# Minibinder mutations against an Acidimicrobiia ester cyclase

The target was an ester cyclase from Acidimicrobiia, possibly a single domain of it.

Target sequence: MAMVRSARERPPILMSEPDLMSEPDNLVLARRVMDELFNTGNLSVADELFAADVVDHGAPPGLQSRGRDGVKESVANLHLAFPDIQYVIEDEWAIDDLVIHRTTGRGTMRGEYLGFAPTGRGAEWPGIHILRFADGRIVDHWGVGDRLSMMQQLGIVPVHEA

Starting binder: MDIEKIAKKFFTKEEIEKLKKNFENKDDLFIPVEIKLNNYNREFNDKVGKILEKAFKSGKPEEKRKALEEILKETKELQKLKKNYIELLKEEKS

Predicted starting complex, target first:
């Protein structure tokens, strides 16, 4: 009787030959988005990870949703608002050309964000990020954070009790 | 777009009229809409982990793909609602 339990444990990400399988490679690349781009603010990493024509479907209002420059603008604005920003990947899934992250973001608002003045308050917010890959690069990103909870914690939107 | 359009995603027409009657103007819908959006967002985040964990435990590609399509569809809808709400908040404060 074959033991299926070893398949339930987290096997090494690289389970297949590099030219036959992209799901483990996509997970590694997706982690770099959080670890090497969003958490560091090193904008040049966007040129390595994202397609030139990437679409960020979750771009904040007033920011560019198309192209690497839009990704760089979003990251730069996050770091200006939250110099201590940090995302943690809580869960990850890959199938076909998609990777999904469930994340926790945190930061202290020391700069302008979405047109709101800094409050000096901190926030911690959950998020879902979905990345579509083509030819080893990200071509689409859908991100949904708990932005209302974040803005309430930051003190720019009132907290109302039910 | 106005706040009432977003409110229709969470409230019936009758409920909207009752909420407006409890306040002096239609902009009073921001508070109840905000509460609903916050609850929806929290529920969505909790649901994603459960849906994907179940689909991935099945080991069946069709179940994984179905779960991903459902989550992506809801992600897109929630993104749109939250973007529109934040834009309306900025306009009201200007």
């Amino acid at each position: 009787m074959a033991m299926v339990r070893s398949a339930r444990e987290r096997p090494p990400i690289l389970m297949s030959e590099p030219d036959l399988m992209s799901e483990p490679d996509n997970l590694v690349l997706a982690r770099r988005v959080m670890d090497e781009l969003f958490n560091t603010g090193n904008l040049s990493v966007a040129d390595e990870l994202f397609a030139a024509d990437v679409v960020d479907h979750g771009a904040p209002p007033g920011l560019q949703s198309r192209g690497r420059d839009g990704v760089k603008e979003s990251v730069a604005n996050l770091h200006l608002a939250f110099p201590d920003i940090q995302y943690v990947i809580e869960d990850e899934w890959a199938i076909d050309d998609l990777v999904i992250h469930r994340t926790t973001g945190r930061g202290t608002m020391r700069g302008e964000y979405l047109g709101f003045a800094p409050t000096g308050r901190g926030a911690e917010w959950p998020g879902i990020h979905i990345l579509r890959f083509a030819d080893g690069r990200i071509v689409d990103h859908w991100g949904v954070g708990d932005r209302l909870s974040m803005m309430q914690q930051l003190g720019i939107v009132p907290v109302h009790e039910a | 777009m106005d706040i009432e359009k977003i409110a229709k995603k969470f409230f019936t027409k009758e409920e909207i009229e009752k909420l407006k009657k409890n306040f002096e103007n239609k902009d009073d819908l921001f508070i109840p809409v905000e509460i609903k959006l916050n609850n929806y967002n929290r529920e969505f985040n909790d649901k994603v982990g459960k849906i994907l964990e179940k689909a991935f435990k099945s080991g069946k590609p069709e179940e994984k793909r179905k779960a991903l399509e459902e989550i992506l569809k809801e992600t897109k809808e929630l993104q749109k609602l939250k973007k529109n709400y934040i834009e309306l908040l900025k306009e009201e404060k200007s």

All structures and binding outcomes here were computed, and none was measured.

Variant 1. L52N, in binder helix 3, greatly reduced predicted binding relative to the starting design, the first reference. L52 had rested against W93 and I100 on the target's strands. With asparagine the complex could not be modelled reliably, probably because a polar amide is a poor partner for that hydrophobic patch.

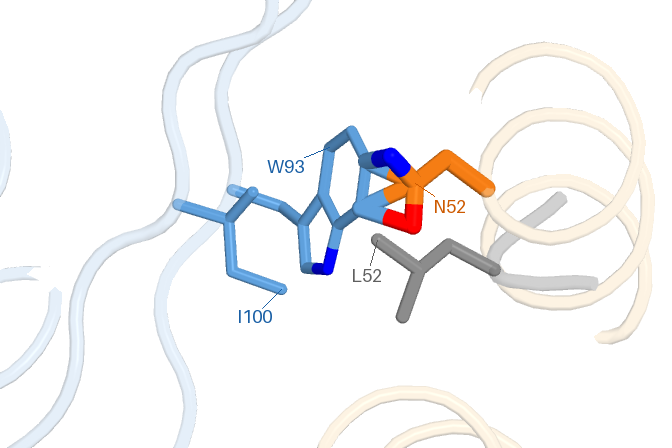
L52N beside target W93 and I100, with the old side chain in gray, the new one in orange and target residues in blue. Here and below, any dashes link polar atoms that lie close in one sampled model; the text follows the consensus of the predictions, so the two can differ.

Variant 2. R65F, in helix 4, made a far poorer predicted binder. R65 had formed a salt bridge with D96 in a target loop, which phenylalanine cannot do. That loss may have contributed, but the variant had no dependable binding geometry from which to establish a cause.

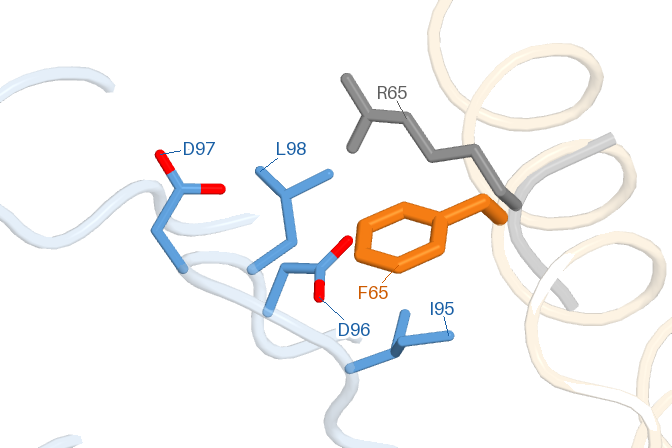
R65F, overlaid on the earlier design's pose, near target I95, D96, D97 and L98.

Variant 3. K82Q, in helix 4, greatly improved predicted binding. Lysine had hydrogen-bonded to the backbone of target G145. Glutamine kept that bond, added others to the backbone of target R147 and L148, and lay against R147. An amide both donates and accepts hydrogen bonds, which probably suits this exposed backbone, and it carries no charge to repel the arginine. Binder E34, N38 and F44 also gained contacts. This variant became the reference.

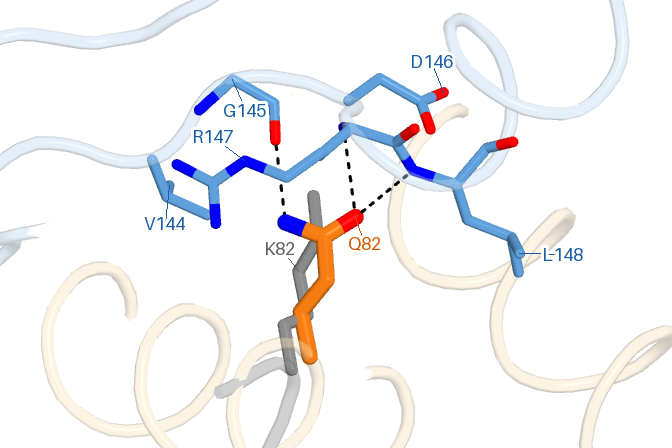
K82Q beside target V144, G145, D146, R147 and L148.

Variant 4. R65W left predicted binding essentially unchanged. Tryptophan gave up the salt bridge to target D96 and instead lay across I95, D96 and L98, so the bridge was dispensable in this setting. The large ring may have compensated through packing where phenylalanine had not, although R65F was tried before K82Q was present. The reference kept R65.

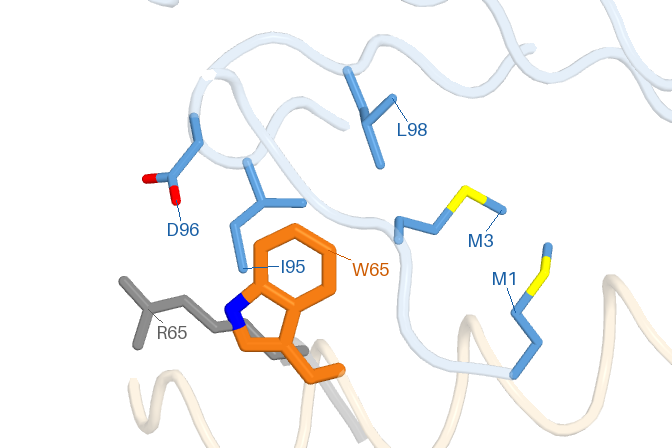
R65W with target M1, M3, I95, D96 and L98.

Variant 5. L78Y, in helix 4, weakened the modelled interaction and was dropped. Both side chains touched target V144, so the larger ring found no new partner. Meanwhile binder E34 and N38 lost their hydrogen bonds to target Q152, and N38 left L148. The extra bulk may have shifted how helix 3 sat on the target.

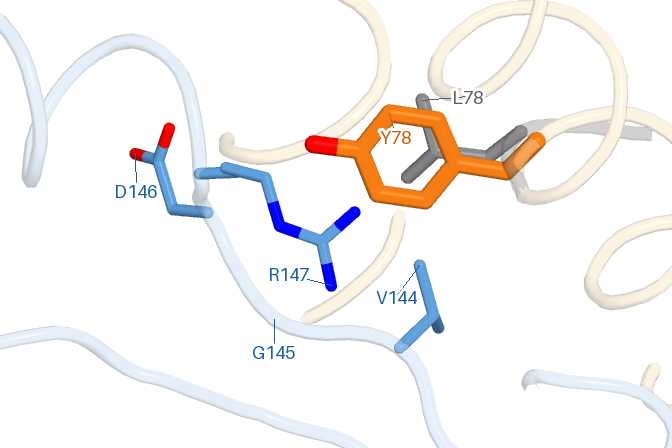
L78Y near target V144, G145, D146 and R147.

Variant 6. F56H, K64R, R65Q and I86H were together predicted to be harmful and were not kept. In helix 3, F56 had covered target W93, A94 and I95, whereas histidine met M3 instead. R64 still touched target I95, but Q65 lost the salt bridge and only grazed I95 and D96. Position 86 moved from target R147 and M151 to L114 and F116. Uncovering the hydrophobic strand was a plausible cost, though no mutation was isolated.

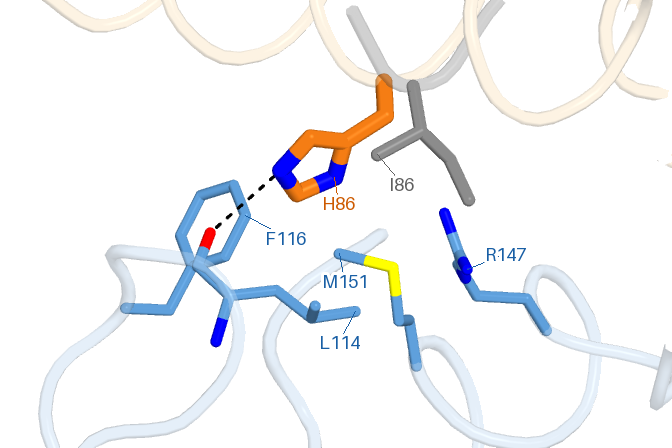
I86H among target L114, F116, R147 and M151.

Variant 7. E34R, I35V, N41S and G49S, all in helix 3, made no clear difference to predicted binding. R34 lost the hydrogen bond to target Q152, kept one to H160 and reached V157 and P158. V35 touched target A162, S41 largely withdrew from D146, and S49 gained a hydrogen bond to R102. Either these positions were tolerant or gains offset losses. The reference stayed the same.

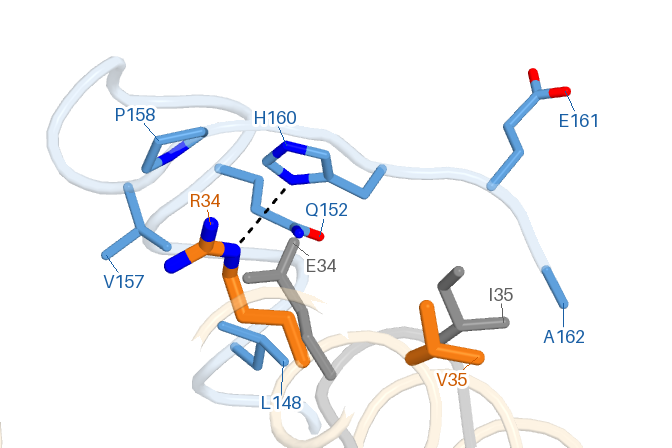
E34R and I35V with target L148, Q152, V157, P158, H160, E161 and A162.

Variant 8. N38I with P61R improved predicted binding. In helix 3, I38 gave up asparagine's hydrogen bond to target Q152 but stayed against L148, a natural partner for an aliphatic side chain. In helix 4, proline had only brushed target I95, while R61 formed a salt bridge with D96. Binder R65 also gained one with D97. Better charge pairing with this acidic loop may explain the gain, but the mutations were not tested separately. Both entered the reference.

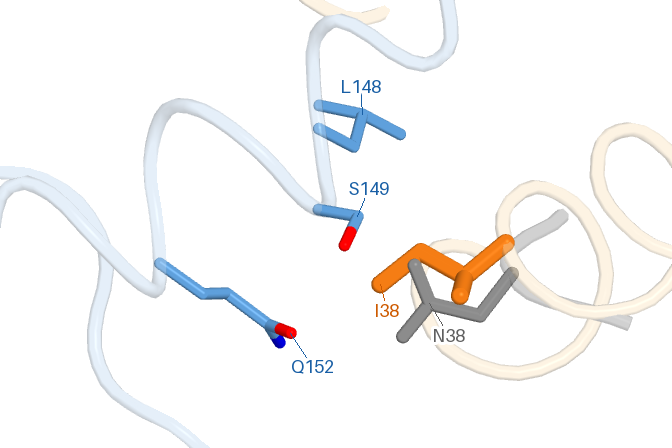
N38I beside target L148, S149 and Q152.

Variant 9. The combination of N45Q, G49K, Q79K and L89W was expected to enhance affinity. N45 had touched only target P126, while the longer glutamine also reached R102 and I128 and hydrogen-bonded to the G127 backbone. K49 added a salt bridge to target D91, despite lying near the positive R102. In helix 4, K79 lost a hydrogen bond to the target's G143 backbone, touched G58 and approached the like-charged R147. W89 lay against target F116 and V157, where leucine had hardly reached. The added reach probably outweighed the repulsions, and the whole set was carried into the reference.

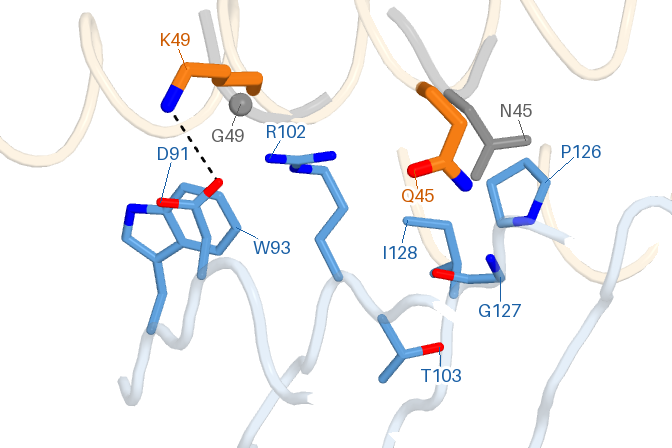
N45Q and G49K with target D91, W93, R102, T103, P126, G127 and I128.

Variant 10. K49R was predicted to be harmless, with no clear benefit. Arginine remained against target R102 but lost the salt bridge to D91. That bridge therefore seemed to contribute little, and was unlikely to explain the previous gain alone. K49 was retained.

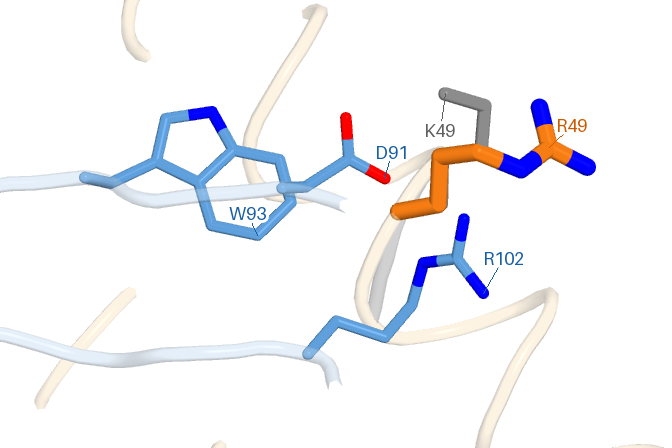
K49R near target D91, W93 and R102.

Variant 11. I38F, E69Y, L78I and K79R gave a poorer predicted binder, and the reference stood. F38 moved off target L148 onto S149. Y69 made a new contact with target L98, while neighbouring binder R65 lost both L98 and its salt bridge to D97. I78 still touched target V144, and R79 added hydrogen bonds to the backbone of G58 and A59. The lost contacts may have outweighed the new ones, but no single mutation could be blamed.

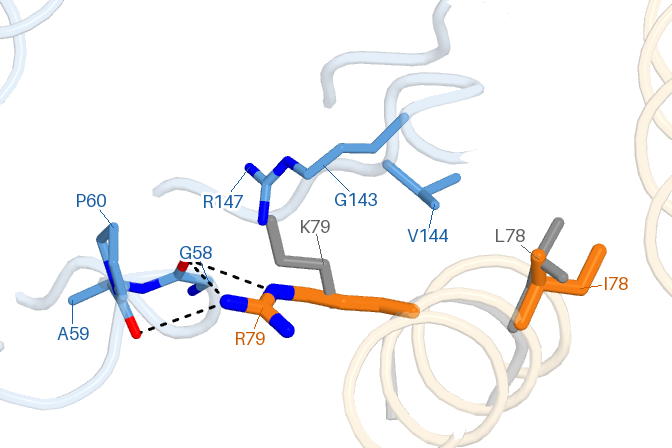
K79R and L78I with target G58, A59, P60, G143, V144 and R147.

Variant 12. With I38N, Q45Y, L72V and K79W, the modelled interaction was about as strong as before. N38 still touched target L148, and the smaller V72 still met I130 and W142. Y45 left target R102 and stretched to the backbone of G145 and D146, hydrogen-bonding to both. W79 removed the positive charge near target R147, bonded to the G58 backbone and touched the target's P61. Large aromatics thus appeared to fit at 45 and 79, at least in this combination. The set was not adopted.

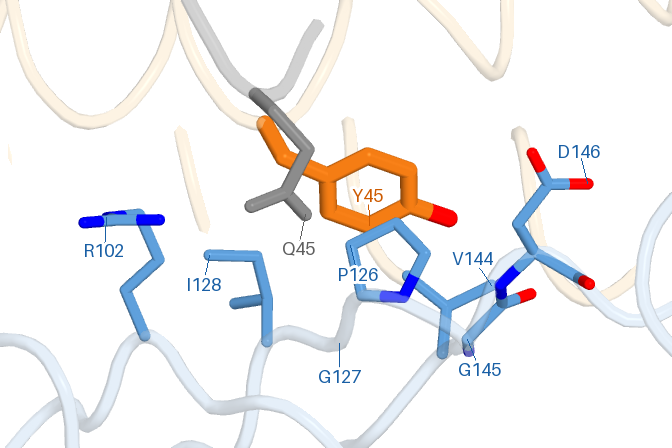
Q45Y with target R102, P126, G127, I128, V144, G145 and D146.

Variant 13. K64Y and K83D, both in helix 4, reduced predicted binding. Y64 kept lysine's contact with target I95 and added M3, while D83 touched target P61, where K83 had had no consistent partner. Farther away, binder Q45 lost its contact with target R102 and its hydrogen bond to G127. The local contacts did not explain the decline, and the pair was discarded.

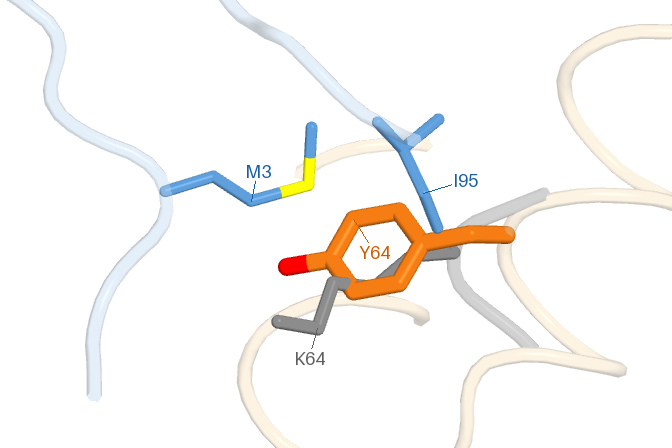
K64Y beside target M3 and I95.

Variant 14. L37V with Q45S, in helix 3, was expected to reduce affinity and was not kept. V37 still touched target L148. S45 hydrogen-bonded to target R102 but no longer reached P126, G127 or I128, and binder K49 lost its salt bridge. Since glutamine and tyrosine had both spanned that stretch, serine may simply have been too short, although L37V could also have contributed.

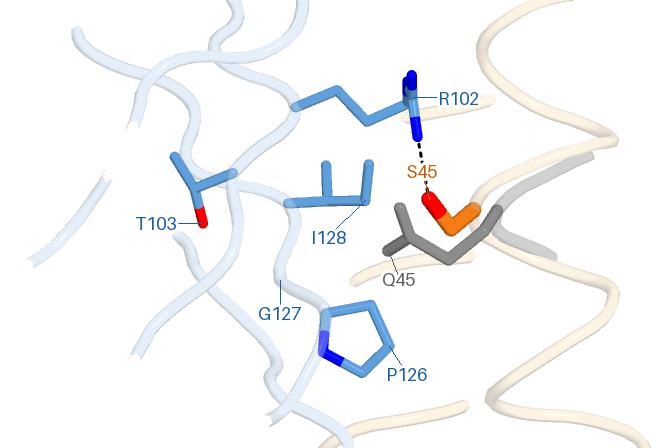
Q45S with target R102, T103, P126, G127 and I128.

Variant 15. K64N, R65T, I71V and L72A, all in helix 4, made the modelled interaction much weaker, and the reference was unchanged. No reliable complex emerged, so the new contacts were unknown. In the reference, K64 and R65 had covered target I95, R65 had paired with D96 and D97, I71 had skimmed I100 and I130, and L72 had met I130 and W142. Shortening them all probably removed too much of the binding face.

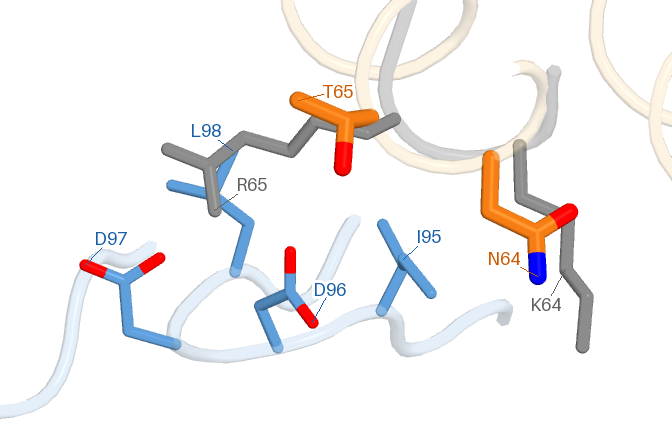
R65T and K64N, overlaid on the earlier design's pose, near target I95, D96, D97 and L98.

Variant 16. K64Y with T75V was predicted to be very harmful and was set aside. Y64 touched target I95 and L20. In helix 4, V75 kept threonine's contacts with target G143 and V144 and added I128 and W142. However, binder E34 and I38 left target L148, and F56 left W93, suggesting that local packing came at the expense of the fit along helix 3. The drop exceeded that of variant 13, which cast suspicion on T75V without isolating it.

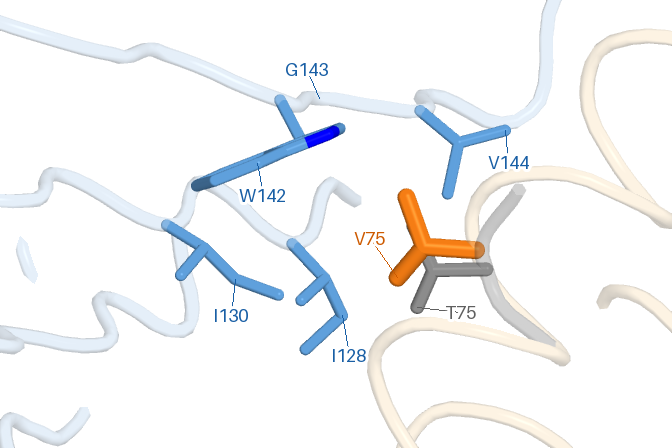
T75V among target I128, I130, W142, G143 and V144.

Variant 17. K83D alone left predicted binding about the same and was not adopted. Unlike lysine, aspartate touched target P61 and formed a salt bridge with R147, while binder K79 was no longer close to R147. Such exposed charge pairs may be worth little because water competes for them. This result pointed to K64Y as the likelier cause of the decline in variant 13.

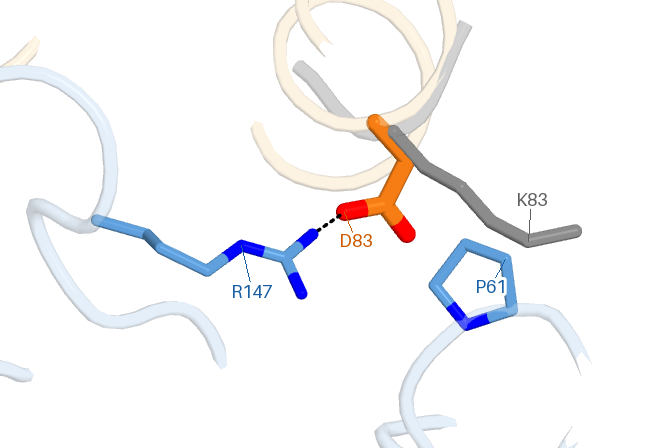
K83D beside target P61 and R147.

Variant 9 was the best design overall and a far better predicted binder than the start, with a confidently modelled interface. It carried N38I, N45Q, G49K, P61R, Q79K, K82Q and L89W.

Final binder: MDIEKIAKKFFTKEEIEKLKKNFENKDDLFIPVEIKLINYNREFQDKVKKILEKAFKSGKREEKRKALEEILKETKELKKLQKNYIELWKEEKS

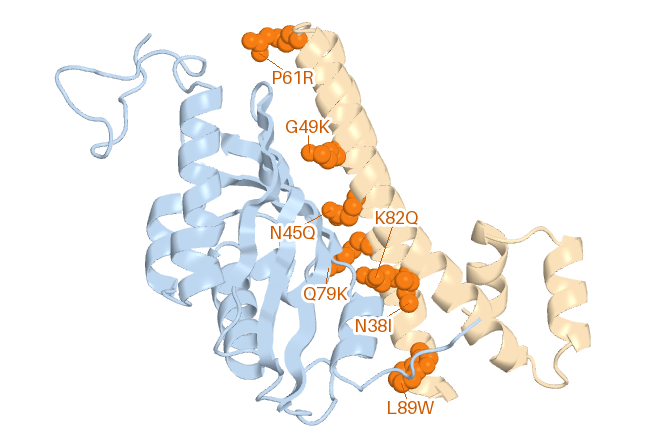
The final complex, with the target in pale blue, the binder in pale orange and side chains that differ from the start as orange spheres.

Overall, the predictions favored hydrophobic coverage of the target's strands by helices 3 and 4. Binder L52 and F56 covered the patch around target W93, while L68, L72 and L78 met L98, I100, I130, W142 and V144. The best-supported choices, each tested by a single mutation, were leucine over asparagine at 52, leucine over tyrosine at 78, and glutamine over lysine at 82, facing the target backbone around G145 and R147.

Evidence from combined mutations favored a long hydrogen-bonding side chain at binder 45 to reach target P126 through I128, arginine at 61 beside the acidic D96 loop, isoleucine at 38 against L148, and tryptophan at 89 against F116 and V157. Position 65 accepted arginine or tryptophan, and positions 49, 79 and 83 appeared flexible.

The predictions argued against polar residues on the W93 patch, phenylalanine at 65, tyrosine at 64 and shortening several helix 4 side chains at once, and less certainly against serine at 45 and valine at 75. They gave little reason to pursue an extra salt bridge or local contact, especially where the rest of the binder lost its hold on the target's strands or L148.